# Fitting a nanobody to a bacterial UPF0125 protein

A glutamine on one of the target's strands has two nanobody loops gathered around it. Its amide side chain can both give and accept hydrogen bonds, making it a natural partner for exposed backbone. The target is UPF0125 protein SAMN05216289_103220, from Gammaproteobacteria.

Target sequence: MAERIDVEVAYVAPGIQFLRALKLGVPASVADAIRESRVEAECGIDAMRLDVGIWSRPAARTALLRQGDRVELYRPLAIDPKEARRKRAKSSSAR

Starting nanobody: EVQLLESGGGEVQPGGSLRLSCAASGFTVSNDLMSWYRQAPGKQREWVSHINNRGTITYAESVKGRFTISRDNAKNTLYLQMSSLRAEDTAVYYCARLGEYYPALDQVWGQGTLVTVKP

Every structure and binding change here is computed, not measured. Numbering runs sequentially along each chain, without an antibody scheme.

That glutamine is the target's Gln17, held by the binder's CDR1 and CDR2 loops. The third loop, CDR3, covers target Val12 and Tyr74, while the framework meets target Glu8. Each candidate is compared with its parent, the best design so far.

## 1. Leu33→Gln

In CDR1, Leu33 rests against target Gln17 and Leu19, and its backbone hydrogen-bonds to Gln17. Substituting glutamine is predicted to reduce binding relative to the parent. No reliable pose emerges, but a polar amide is probably a poor partner for the greasy Leu19.

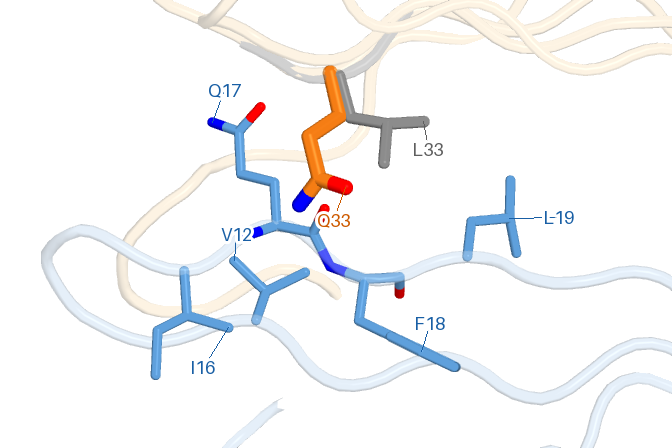
Leu33→Gln laid onto the parent's pose, with the old side chain gray, the new one orange, and target residues including Gln17 and Leu19 blue. Throughout, dashed lines are the polar contacts of just the one model drawn; a bond that most other predictions lack is treated as absent in the text.

## 2. Leu105→Pro

Leu105 in CDR3 sits against target Val12, Glu72 and Tyr74. If the binder acquires proline here, the complex is expected to be less stable. Its arrangement is uncertain, though proline may both shorten the side chain's reach and constrain the loop.

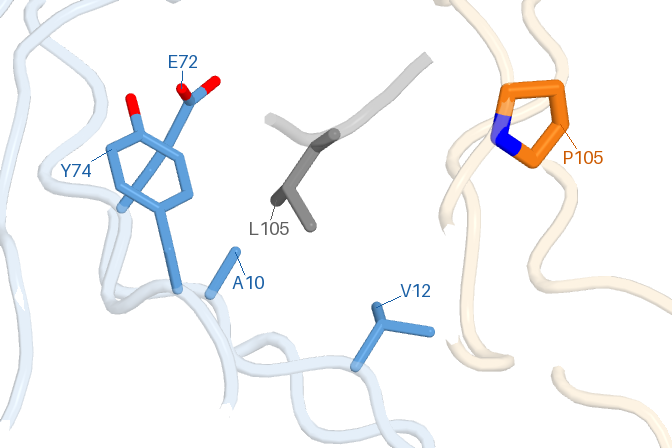
Leu105→Pro laid onto the parent's pose, beside target Val12, Glu72 and Tyr74.

## 3. Gly99→Asp

Gly99 in CDR3 only grazes target Val12. Carrying aspartate instead, the modelled complex appears less stable than the parent. The binder cannot be placed with confidence, perhaps because a charged side chain is hard to accommodate beside valine.

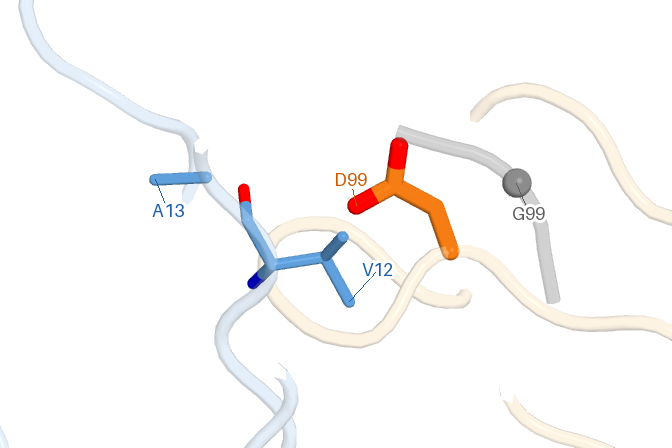
Gly99→Asp laid onto the parent's pose, near target Val12 and Ala13.

## 4. Leu105→Val

This mutation shortens the binder side chain facing target Val12, Glu72 and Tyr74 while keeping it hydrophobic. Its predicted affinity comes out behind the parent's. There is no dependable structure to inspect, but valine may fall short of the surface that leucine reaches.

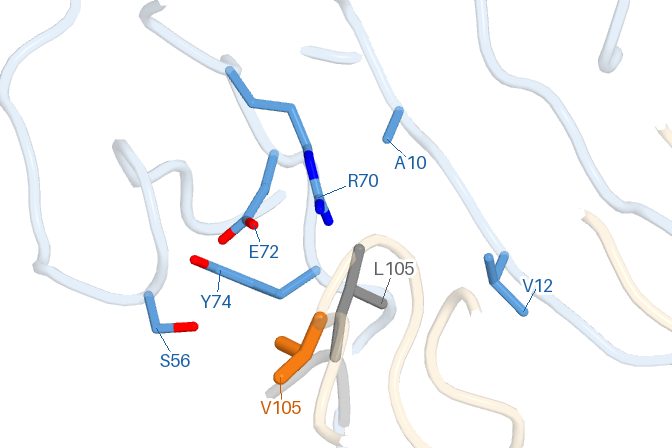
Leu105→Val with target Val12, Glu72 and Tyr74.

## 5. Asn53→His

Asn53 in CDR2 lies against target Gln17 and offers it a backbone hydrogen bond. Once histidine is introduced, the nanobody becomes a weaker binder in the prediction. Its placement is unclear, though the larger ring might push that backbone out of position.

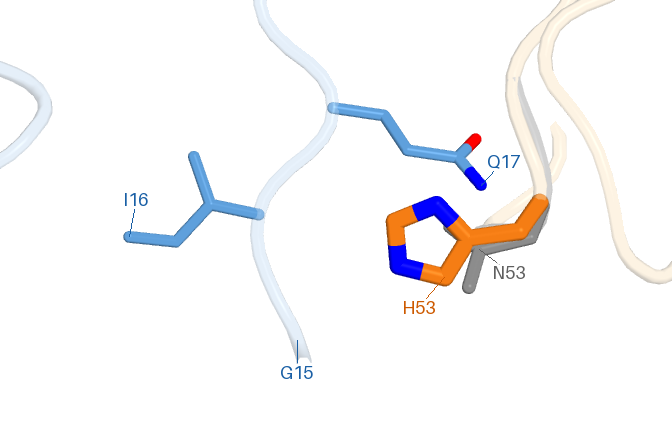
Asn53→His laid onto the parent's pose, near target Gly15, Ile16 and Gln17.

## 6. Glu100→Ser

Glu100 in CDR3 leans on target Val12. The computed effect of serine here is to reduce binding. Serine gives up both length and negative charge, and without a trustworthy pose it is unclear which loss matters.

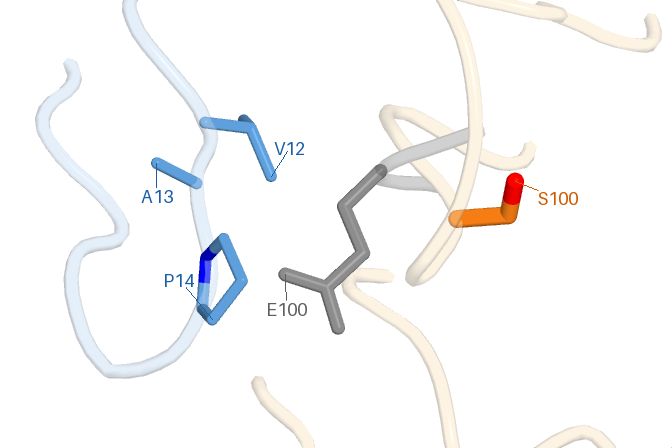
Glu100→Ser with target Val12, Ala13 and Pro14.

## 7. Asn53→Gln

Here the binder keeps an amide beside target Gln17, on a side chain one carbon longer. With this mutation, the complex is expected to be less stable. The new contacts are unresolved, but the histidine and glutamine results together suggest that this turn prefers a compact residue.

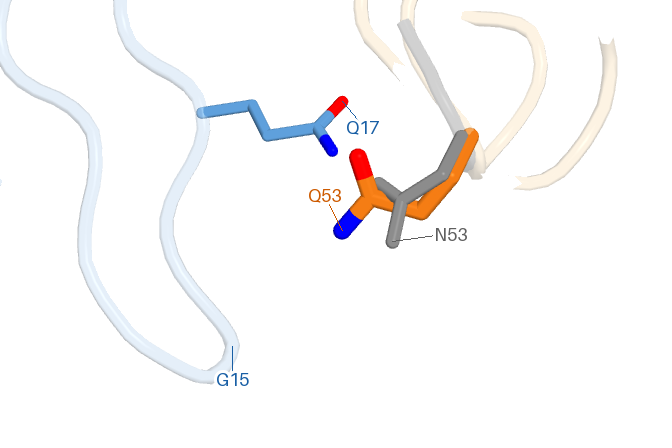
Asn53→Gln laid onto the parent's pose, near target Gly15 and Gln17.

## 8. Pro103→Phe

Pro103 in CDR3 just brushes target Tyr74. Carrying phenylalanine, the modelled complex appears less stable than the parent. Aromatic rings can stack, but no convincing pose shows that here, and the added bulk may simply crowd the loop.

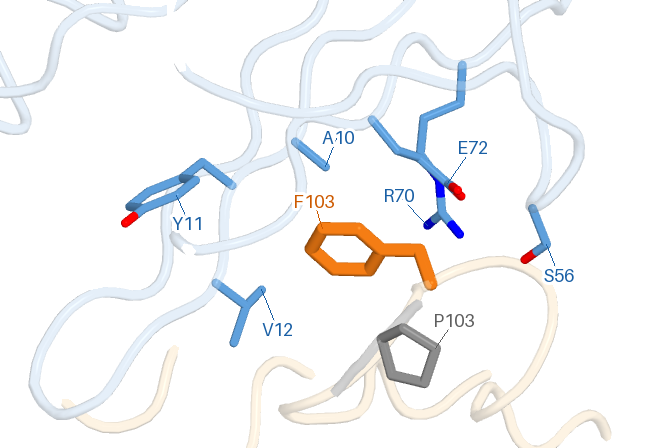
Pro103→Phe laid onto the parent's pose, with target Val12, Arg70 and Glu72.

## 9. His50→Ile

His50 in CDR2 contacts target Leu19. The isoleucine candidate's predicted affinity comes out behind the parent's, and its binding geometry is uncertain. Since isoleucine is more hydrophobic, histidine's flat shape or polarity may count for more here than greasiness.

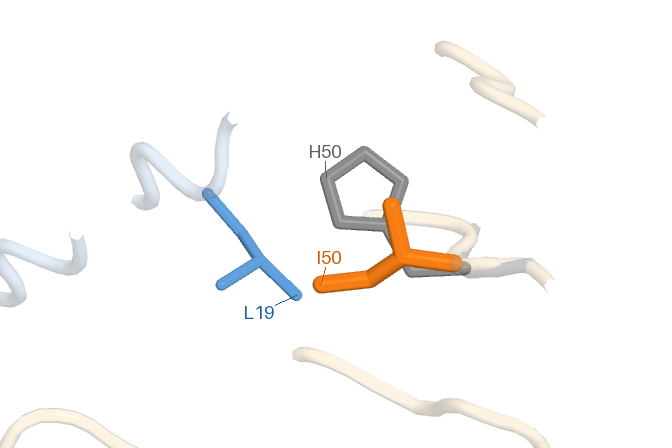
His50→Ile laid onto the parent's pose, beside target Leu19.

## 10. Leu105→Ser

A small polar side chain replaces the binder leucine that meets target Val12, Glu72 and Tyr74. With serine in place, the nanobody is predicted to become a weaker binder. No clear docking results, plausibly because most of the hydrocarbon covering this patch is gone.

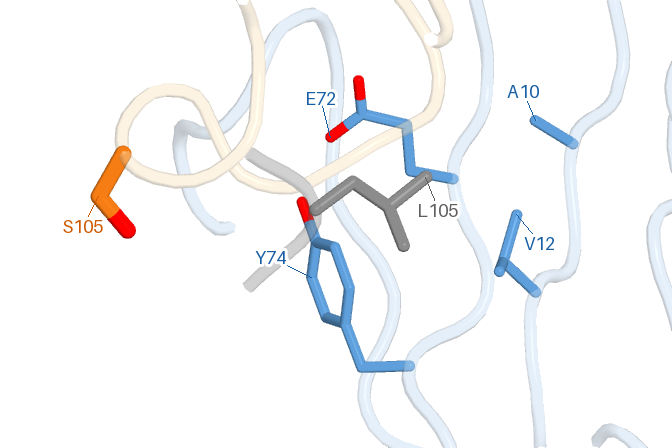
Leu105→Ser laid onto the parent's pose, beside target Val12, Glu72 and Tyr74.

## 11. Ala104→Arg

Ala104 in CDR3 hardly reaches target Tyr74. Substituting arginine is predicted to improve binding relative to the parent. The new side chain lies against Tyr74, suggesting that its length lets it cover aromatic surface that alanine leaves open. This candidate becomes the parent.

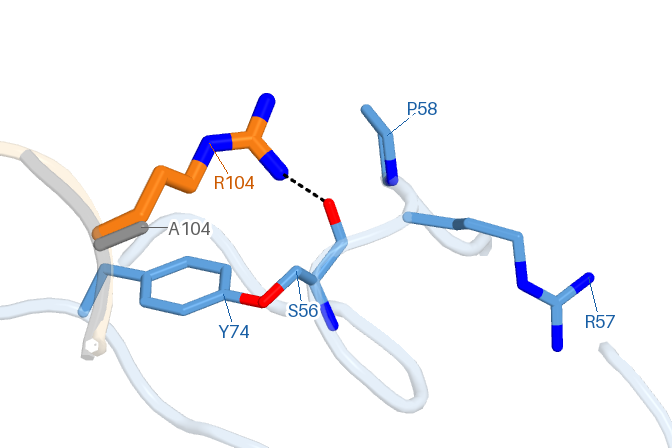
Ala104→Arg with target Ser56, Arg57, Pro58 and Tyr74.

## 12. Tyr102→Ile

In the new parent, CDR3's Tyr102 rests on target Arg75 and Leu77. If the binder acquires isoleucine here, the complex is expected to be far less stable. The pose is too uncertain to explain why, though isoleucine branches close to the backbone and might distort the loop.

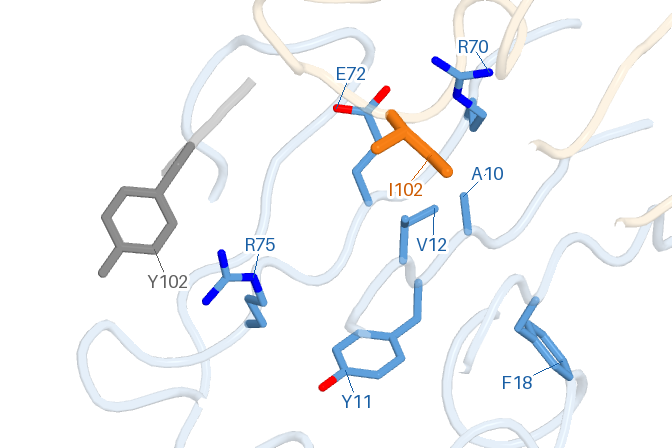
Tyr102→Ile laid onto the parent's pose, with target Val12, Glu72 and Arg75.

## 13. Leu98→Trp

Leu98, near the base of CDR3, touches target Val12 and Arg70. Carrying tryptophan, the modelled complex appears much less stable than the parent. It has no well-defined fit, and the double ring is probably too large for the space.

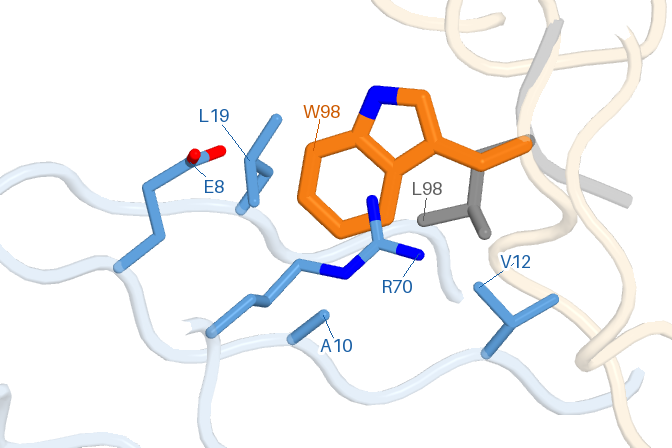
Leu98→Trp laid onto the parent's pose, near target Val12, Leu19 and Arg70.

## 14. Leu105→Tyr

This mutation offers target Val12, Glu72 and Tyr74 an aromatic ring in place of the binder's leucine. Predicted affinity comes out behind the parent's. The contacts cannot be read reliably, but with both smaller and larger replacements losing ground, leucine's particular shape seems to matter.

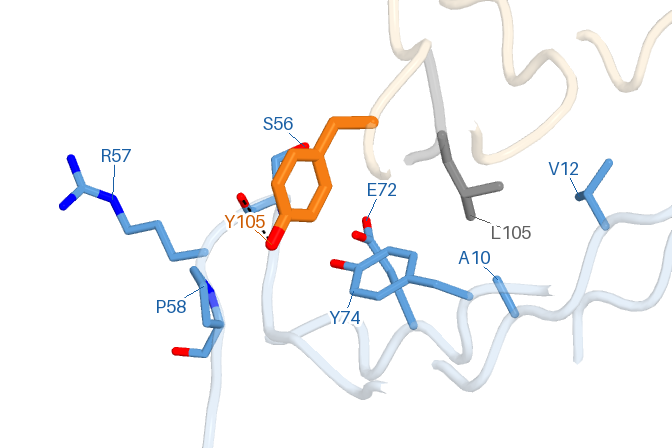
Leu105→Tyr with target Val12, Ser56, Glu72 and Tyr74.

## 15. Leu105→Val with Arg104

Valine again replaces the leucine facing target Val12, Glu72 and Tyr74, now in a binder carrying Arg104. Once it is introduced, the nanobody is predicted to be a far weaker binder, with no credible pose. The neighboring arginine apparently cannot make up for valine's shorter reach.

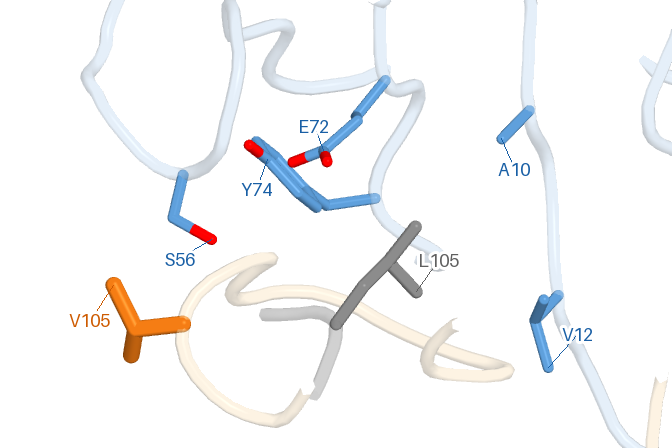
Leu105→Val laid onto the parent's pose, near target Val12, Ser56, Glu72 and Tyr74.

## 16. Asp32→Tyr

Asp32 in CDR1 makes only glancing contact with target Gln17. The computed effect of tyrosine here is to improve binding greatly.

The contacts do not explain the gain: Tyr32 also just skims Gln17, and binder Leu98 loses its contact with target Arg70. Removing a charge or adding a ring might help CDR1 hold its shape. The parent now carries Tyr32 and Arg104.

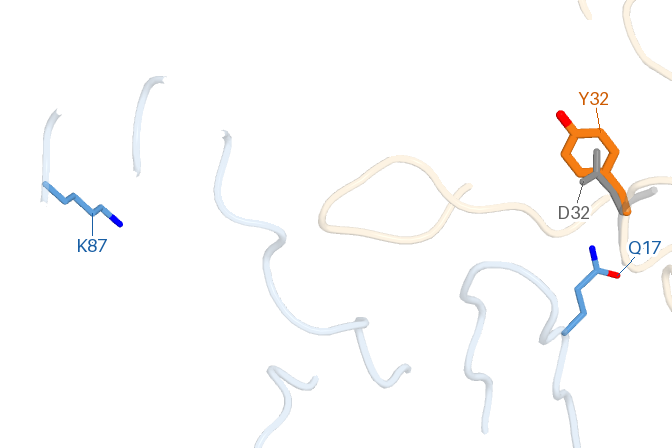
Asp32→Tyr with target Gln17 and Lys87.

## 17. Pro103→Gly

The binder's rigid Pro103, lightly touching target Tyr74, gives way to the most flexible residue. Carrying glycine, the modelled complex appears more stable than the parent.

Gly103 itself only brushes the target, but its neighbors rearrange. Binder Glu100 gains contact with target Val12, and Tyr101 with target Arg88 and Ser91. Binder Tyr102 leaves target Arg75 and Leu77 for the helix around Arg88, while binder Gln107 loses contact with target Trp55. Glycine probably frees CDR3 to settle into a better fit, which bulky phenylalanine would not. This mutation is carried forward too.

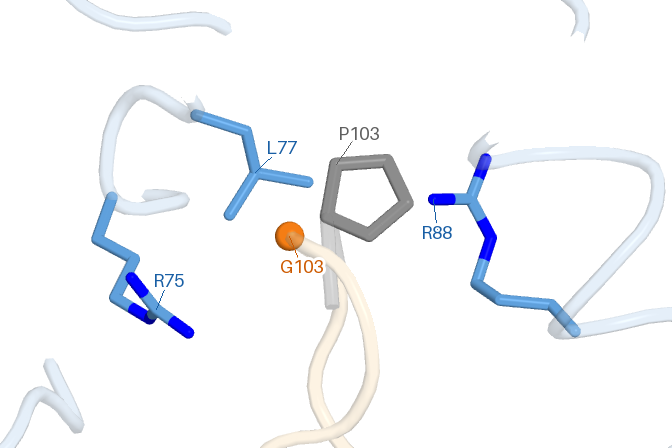
Pro103→Gly, with the old binder laid onto the new pose, near target Arg75, Leu77 and Arg88.

## 18. Tyr102→Gly

Binder Tyr102 now lies against target Ile79, Ala84, Lys87 and Arg88, with a backbone hydrogen bond to Arg88. The glycine candidate's predicted affinity comes out about even, so the parent stays.

Gly102 merely grazes target Leu77, and binder Tyr101 loses its contacts with target Arg88 and Ser91. However, binder Arg104 is no longer close to the like-charged Arg88. Less repulsion and more flexibility may offset the lost packing.

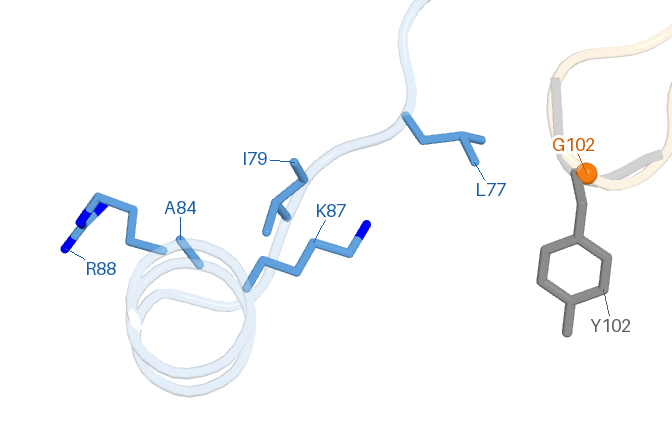
Tyr102→Gly with target Leu77, Ile79, Ala84, Lys87 and Arg88.

## What this target wants

The best design is candidate 17, combining Asp32→Tyr, Pro103→Gly and Ala104→Arg. It is predicted to bind far better than the start, and its interface is modelled with confidence.

Final nanobody: EVQLLESGGGEVQPGGSLRLSCAASGFTVSNYLMSWYRQAPGKQREWVSHINNRGTITYAESVKGRFTISRDNAKNTLYLQMSSLRAEDTAVYYCARLGEYYGRLDQVWGQGTLVTVKP

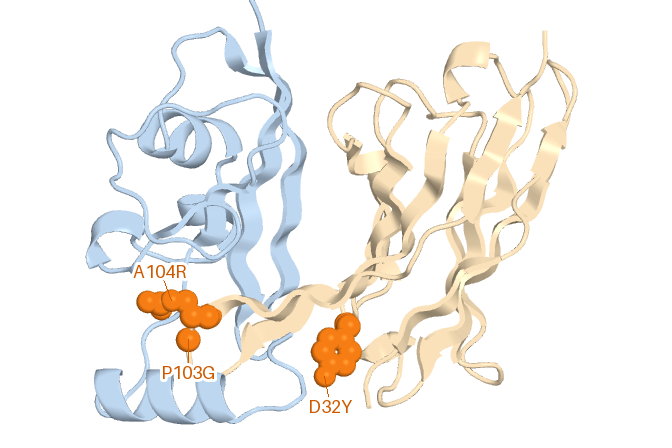
The final complex, with the target pale blue, the binder pale orange, and the mutated side chains as orange spheres.

Around target Gln17, the predictions favor hydrogen bonds from the backbone of binder Asn31, Leu33 and Asn53, with binder Asn52 and Arg54 bonding to the target's backbone. They prefer compact asparagine at binder position 53, and Leu33 and His50 against target Leu19. Tyrosine is strongly favored over aspartate at binder position 32, for reasons the contacts leave open.

Over target Val12, the predictions favor medium-sized hydrophobic side chains, Leu98 and Leu105, with glycine at binder position 99. Long, charged residues suit the surroundings: in the final model, binder Glu100 forms a salt bridge with target Arg75, and binder Arg104 covers target Tyr74 while pairing with target Asp51. The framework's Tyr37, Trp47 and Trp109 meet target Glu8, Ala21 and Trp55, respectively, though no candidate tests them.

At the tip of CDR3, the predictions favor flexibility at position 103, and with glycine there, Tyr102's ring appears dispensable. They argue against polar replacements for the binder's Leu33 or Leu105, aspartate at position 99, and large rings at 98, 103 or 105. Even a swap as mild as leucine to valine at 105 is predicted to cost binding.